# Shaping a helical minibinder against an aminopeptidase P family domain

The target is an aminopeptidase P family N-terminal domain-containing protein from Lactobacillus: MKEERKLTWEEHLAALTSYLDEKGIDLAYVAEPVDIAYLTGYSSWTEERVFALLVSRTGQALLLAPAINEGEVKQTSWADRACFYQDGENPWEKAKKRMTAWPKGFWALEARAVTLSHYRAIKEVFPEANLAADISTWLARQRMIKSPAEIEKLQAAGRLADQALDLAFAADLPF

The starting binder has 75 residues: SIEEYINSLLAEAGGKIKKAYKAGAFESKEEFRANLKLQIIGVAFKVLKKDPNVDQDELLAKLTAFAKEMSKLIQ

This is the structural model for those sequences.
Amino acid sequence: MKEERKLTWEEHLAALTSYLDEKGIDLAYVAEPVDIAYLTGYSSWTEERVFALLVSRTGQALLLAPAINEGEVKQTSWADRACFYQDGENPWEKAKKRMTAWPKGFWALEARAVTLSHYRAIKEVFPEANLAADISTWLARQRMIKSPAEIEKLQAAGRLADQALDLAFAADLPF
Amino acid sequence: SIEEYINSLLAEAGGKIKKAYKAGAFESKEEFRANLKLQIIGVAFKVLKKDPNVDQDELLAKLTAFAKEMSKLIQ
Repeated sequence: MKEERKLTWEEHLAALTSYLDEKGIDLAYVAEPVDIAYLTGYSSWTEERVFALLVSRTGQALLLAPAINEGEVKQTSWADRACFYQDGENPWEKAKKRMTAWPKGFWALEARAVTLSHYRAIKEVFPEANLAADISTWLARQRMIKSPAEIEKLQAAGRLADQALDLAFAADLPF
Repeated sequence: SIEEYINSLLAEAGGKIKKAYKAGAFESKEEFRANLKLQIIGVAFKVLKKDPNVDQDELLAKLTAFAKEMSKLIQ
């Protein structure tokens, strides 16, 4: 059983999607390994390769990772929500194929982590996207110490969600 | 009222999920369930922020009914 005062990565991710929805931001592009771990429970050090999390305001999420990470990612809850690319492939073109139904007109980038070359590459693949917002400061604040009251509310929301889903899918037998 | 607020949040979340489902945004039942979970956490968190004294048993009942309704999309 999880400690009452420790949030799960799912609770962190839900806070991000709520924030995006409240701000009218369609999509967050998260590139800092610490923030990816905070939001997914998984990270890897891939300085020269694109490693990123794409999260929509409607709750779709995709982990964009090099093919060398596939074995590790397949061992996590992200096995079905990952996009793997080989060296020589354009990672954002590959991700785009998974995002045709996603809201993606207005993005918040992790400006502290996204290089100018990656920014330009993203803009080439998504020429109609407005990339003007920044998610860096918000994520940094989220990793800081939250108030006990805020932690309790988010933990309660997580428990309620687990209970609701368990009850709703109880009739969804393993067969 | 808080009940009206809950109902409005669930209607909004349901609309988003139905629209995304019809558009083919989910490649698996697991992806759909993961998205549904995030939506429910978000609704519950907004409700608890708005009214920390809300009846959580009643909130759970509404969230459960919502999850059951959404699960029918993937049956």

The site has two main parts. One is the target helix carrying E10, A14, T17 and D21, with the neighboring R57 to Q60 segment. The other is the target helix running from K153 to F169, rich in alanine and leucine. The binder's helix 2 touches both, while helix 3 lies along the second.

Every structure and outcome here is computed, and no binding has been measured. Each design is compared with the baseline, the best design up to that point.

## Helix 2 opposite target D21

Design 1, E27K/G42R/S71M, is predicted to be advantageous. Binder G42 only grazes target S18, whereas R42 lies against A14, T17 and S18, forms a salt bridge with D21 and hydrogen-bonds to the R57 backbone. Binder M71 keeps the contact that serine makes with target F169. In the binder's loop, K27 replaces a salt bridge to target R98 with a like-charge pairing, and binder K46 loses its bridge to D21. The arginine is the likeliest source of the gain, though it is not tested alone here. All three edits enter the baseline.

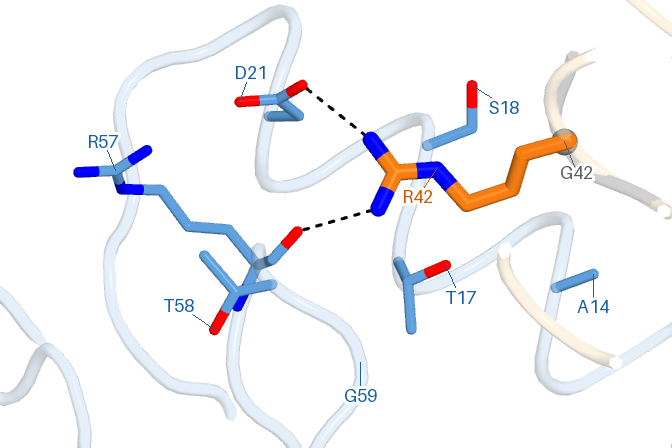
G42R near target A14, T17, S18, D21 and R57, with the old side chain gray, the new one orange and target residues blue. Each close-up shows one of several predicted models, with close polar atoms joined by dashes; only those that persist from model to model count as bonds in the text.

## Along the target helix from K153 to F169

Design 2, A44E/F45H/Q56E, is expected to hurt badly. The complex can no longer be modelled reliably. In the baseline, binder A44 rests on target A157, F45 covers E150, K153 and L154, and Q56 in helix 3 brushes L160. Pressing a glutamate against alanine may be costly, but the three edits cannot be separated.

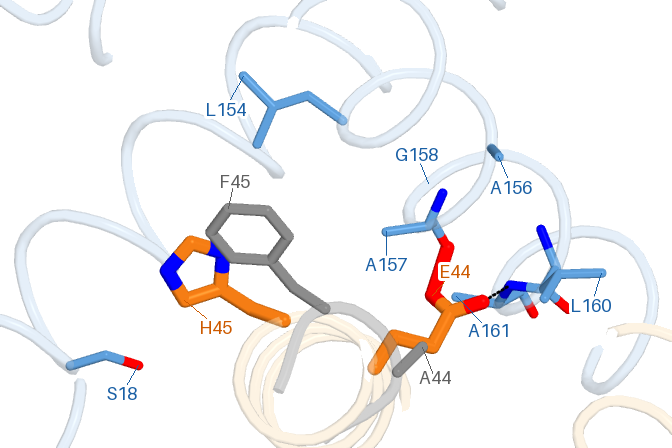
A44E and F45H near target L154, A157 and L160.

Design 3 makes A44F alone and is predicted to be severely damaging. Again no dependable binding arrangement emerges. Alanine against target A157 lets two helices approach closely, and a phenyl ring probably has no room there, however hydrophobic it is.

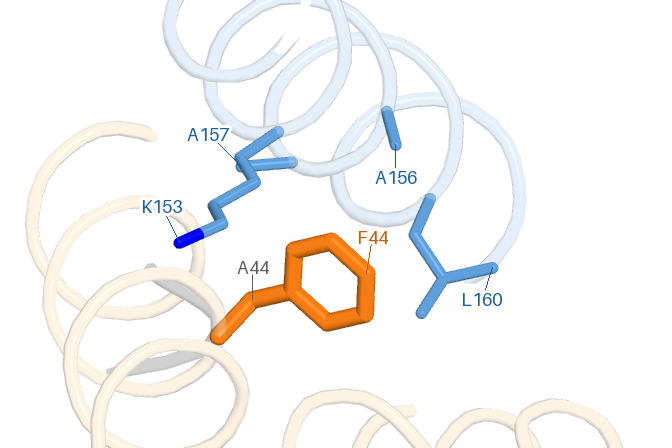
A44F near target K153, A156, A157 and L160.

For design 4, E30M/E31R/I40E/M71I, the prediction is heavy damage, with the binder's placement left uncertain. Baseline E30 skims target D80, E31 lies against R81, I40 covers A161 and L165, and M71 meets F169. Putting a charge on the nonpolar patch under I40 is a plausible cause, as is placing R31 beside a target arginine.

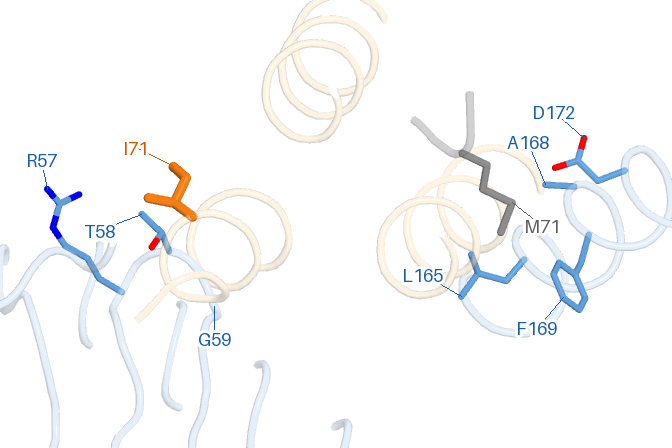
M71I overlaid on the baseline's pose, near target L165, A168 and F169.

Design 5, N35S/L48P/A67R, is also expected to hurt greatly, and it yields no trustworthy complex. Binder N35 normally hydrogen-bonds to the target backbone at T58 and G59, L48 covers K153, A156 and A157, and A67 sits lightly by A164, L165 and A168. Proline could disrupt helix 2, and arginine could crowd helix 3 off the target.

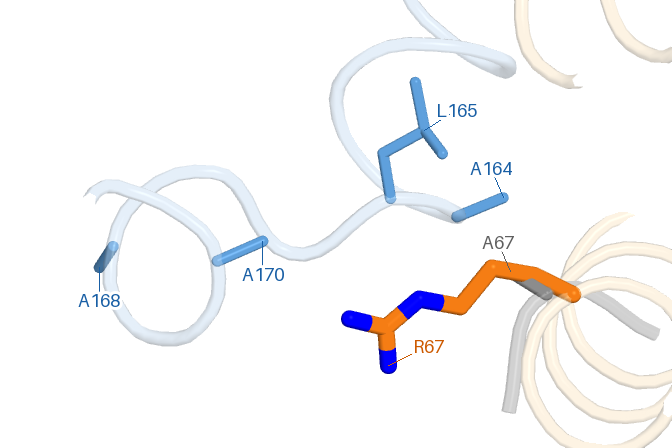
A67R near target A164, L165 and A168.

In design 6, A44F/F45W/K68L/M71Y is predicted to be very damaging, leaving the docking unresolved. Besides enlarging positions 44 and 45, it alters the helix 3 residues that meet target A168 and F169. A44F has this effect by itself, so little can be learned about the other edits. The baseline remains design 1.

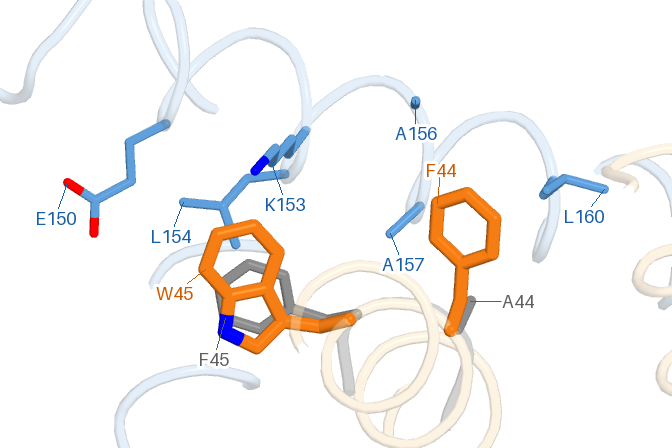
F45W and A44F near target E150, K153, L154 and A157.

## The rim near target R81, K153 and Q60

Design 7, A34N, is expected to hurt. Like alanine, the asparagine in helix 2 lies against target R81. Elsewhere, binder K16 loses its salt bridge to target D21 and R42 leaves A14, while binder E31, K46 and K49 gain salt bridges. These mixed shifts do not clearly explain the setback, and alanine stays.

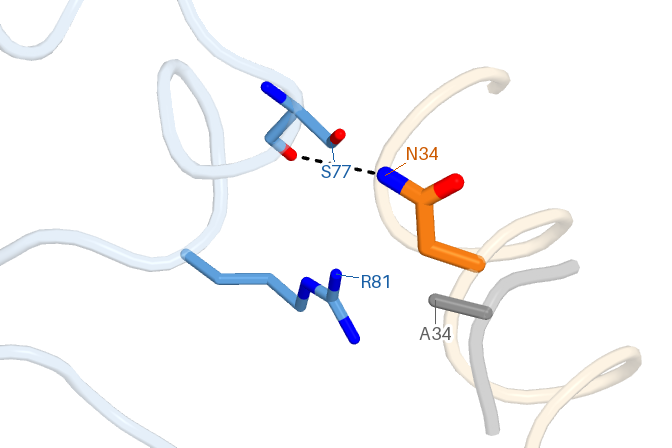
A34N near target S77 and R81.

Design 8, P52E, is predicted to be tolerated, with essentially no change. In the loop after helix 2, proline's contact with target K153 becomes a salt bridge, while binder Q75 loses a hydrogen bond to target D172. An exposed ion pair competes with water, which may be why it adds so little. The edit is not kept.

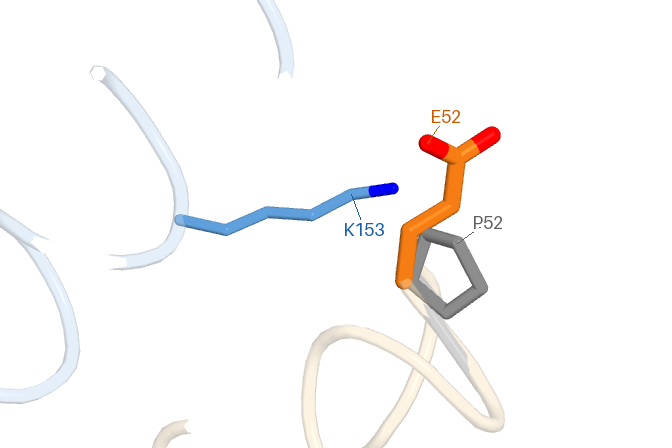
P52E beside target K153.

Design 9, F45N, is predicted to be advantageous. The phenylalanine lies across target E150, K153 and L154, whereas asparagine only brushes K153, L154 and A157. Binder R42 gains a hydrogen bond to target S18, and binder E31 a salt bridge to R98. A smaller polar residue may suit this partly charged rim and let helix 2 settle differently. This becomes the baseline.

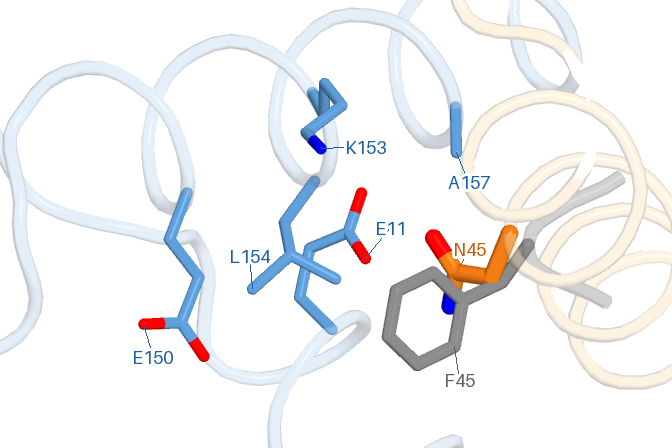
F45N near target E150, K153, L154 and A157.

With A20P/N35F/Q39H/A61M, design 10 is expected to help. Binder F35 gives up asparagine's backbone hydrogen bonds and spreads over target T58, G59 and Q60, where glycine's lack of a side chain may leave a surface for the ring. H39 preserves glutamine's hydrogen bond to the T58 backbone. Position 20 in helix 1 still just grazes target Q60, and position 61 in helix 3 still makes no lasting contact. Binder S28, R33 and R42 gain polar contacts with target D80, D166 and T17, respectively. No edit can be credited alone, and all four join the baseline.

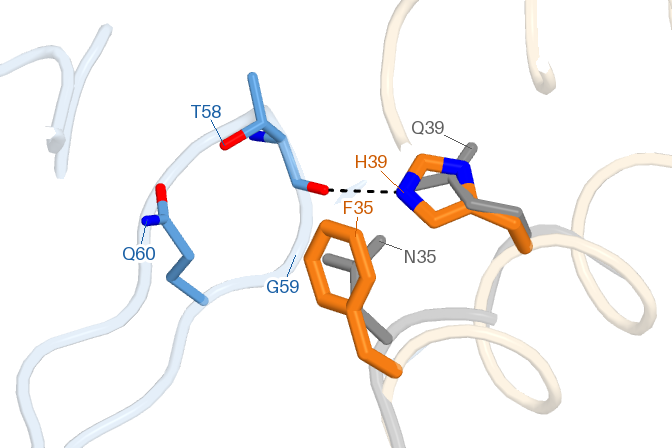
N35F and Q39H beside target T58, G59 and Q60.

## The center of helix 2 and its neighbors

Design 11, R42H, is predicted to be strongly damaging. Histidine touches and hydrogen-bonds to target S18, but arginine's contacts with A14, T17, D21 and the R57 backbone all disappear. Because this edit stands alone, it shows that position 42 matters in the model. Histidine, shorter and mostly uncharged, probably cannot match arginine's reach or its pairing with aspartate.

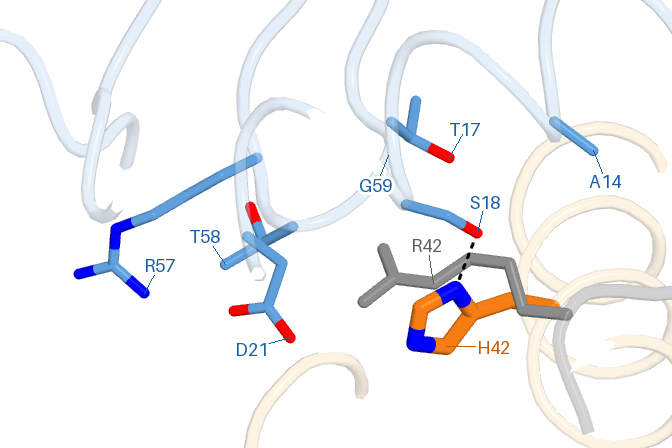
R42H near target A14, T17, S18, D21 and R57.

Design 12, L38I/K46P/L60A, is expected to hurt substantially. Binder I38 keeps target L13 and A14 but loses leucine's reach to T17 and G59. Proline at 46 drops a faint contact with S18 and may distort helix 2. In helix 3, A60 only skims target L160 and Q163, where leucine covers both and A164. Thinner packing and helix strain could each contribute.

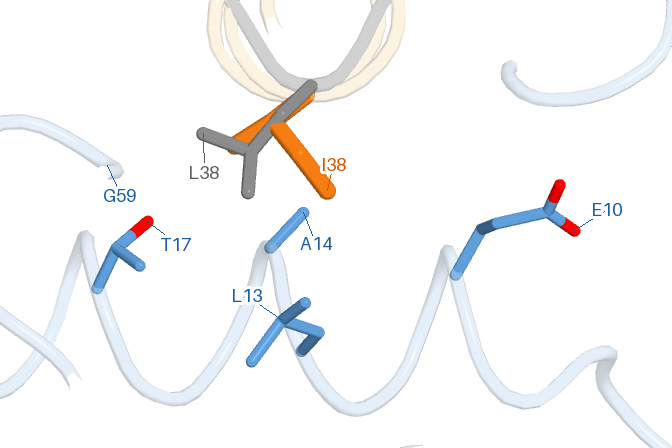
L38I near target L13, A14, T17 and G59.

The edits K16I/K37R/I40A in design 13 are predicted to do major damage. In helix 1, I16 trades a salt bridge with target D21 for contact with T58. Binder R37 keeps D162 and L165 but loses E10, so retaining the charge does not retain lysine's bridging role. Binder A40 still meets A161, but both it and binder L36 lose L165. The blame may be shared.

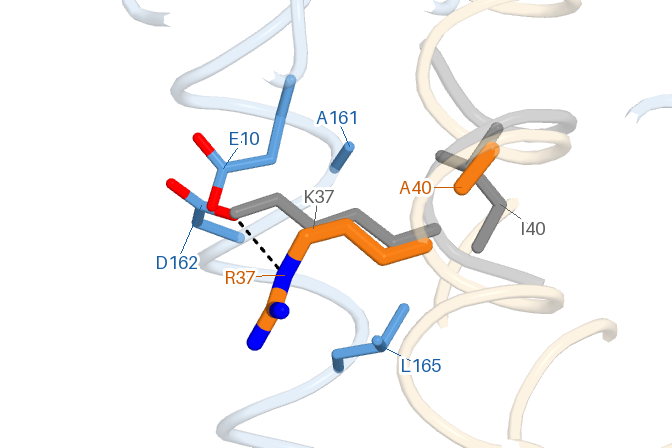
K37R and I40A near target E10, A161, D162 and L165.

Design 14, F35D/L38N/R42K, is expected to hurt severely, and no convincing complex forms in the model. Polar groups replace the binder's ring over target T58 to Q60 and its leucine against L13 and A14. Lysine keeps the charge at 42 but offers fewer hydrogen-bonding options than arginine. Their separate costs are unknown.

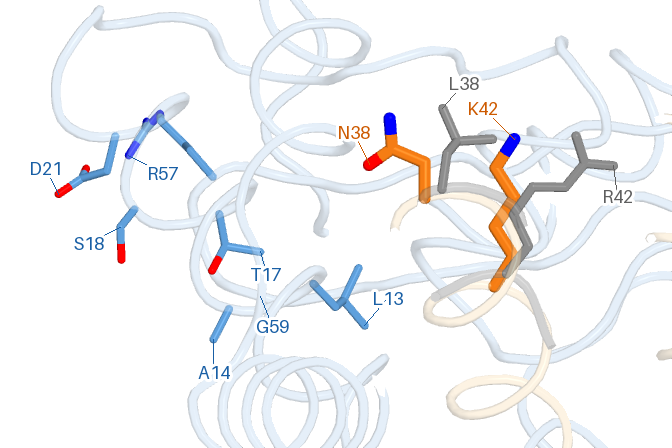
R42K and L38N near target L13, A14, T17, D21 and G59.

Design 15, F35L/R42E/L60V/A67I, is predicted to be highly damaging, with the binder's position again undetermined. Glutamate at 42 would face the like charge of target D21, a likely problem. The other edits shrink the side chains over target G59 and L160 and add bulk near A168.

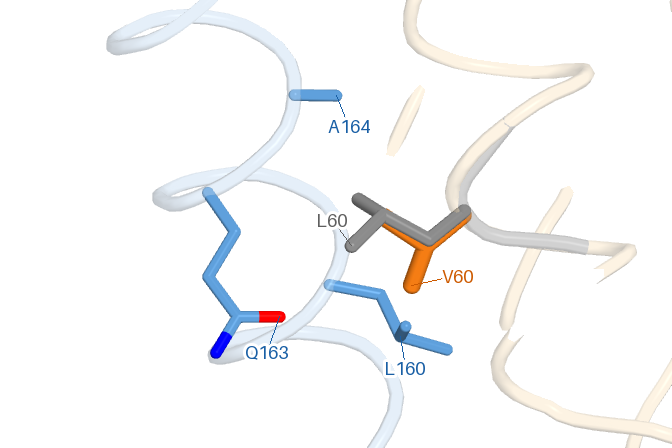
L60V overlaid on the baseline's pose, near target L160, Q163 and A164.

## What the target wants from a binder

The best overall is design 10, carrying A20P/E27K/N35F/Q39H/G42R/F45N/A61M/S71M. It is predicted to be far better than the start, and its interface is modelled with confidence.

Its sequence is: SIEEYINSLLAEAGGKIKKPYKAGAFKSKEEFRAFLKLHIIRVANKVLKKDPNVDQDELLMKLTAFAKEMMKLIQ

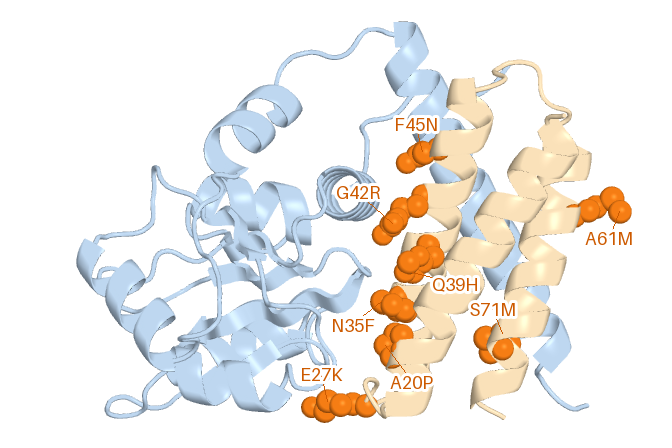
The whole complex, with the target pale blue, the binder pale orange and side chains that differ from the start as orange spheres.

The clearest preferences come from single edits. The predictions favor arginine at binder position 42, reaching target T17, D21 and the R57 backbone. They also favor a small alanine at 44 against target A157, alanine over asparagine at 34, and asparagine over phenylalanine at 45.

Combined edits give less certain support to the rest. Binder L38, I40, L48 and L60 supply nonpolar packing on the two target helices. K37 bridges target E10 and D162, F35 covers T58 to Q60, H39 bonds to the T58 backbone, and M71 meets F169.

The predictions argue against bulk at 44 and histidine at 42. More tentatively, they disfavor charged or shortened side chains at the nonpolar contacts, and prolines within helix 2. An added salt bridge at the rim, as at position 52, brings no expected gain by itself.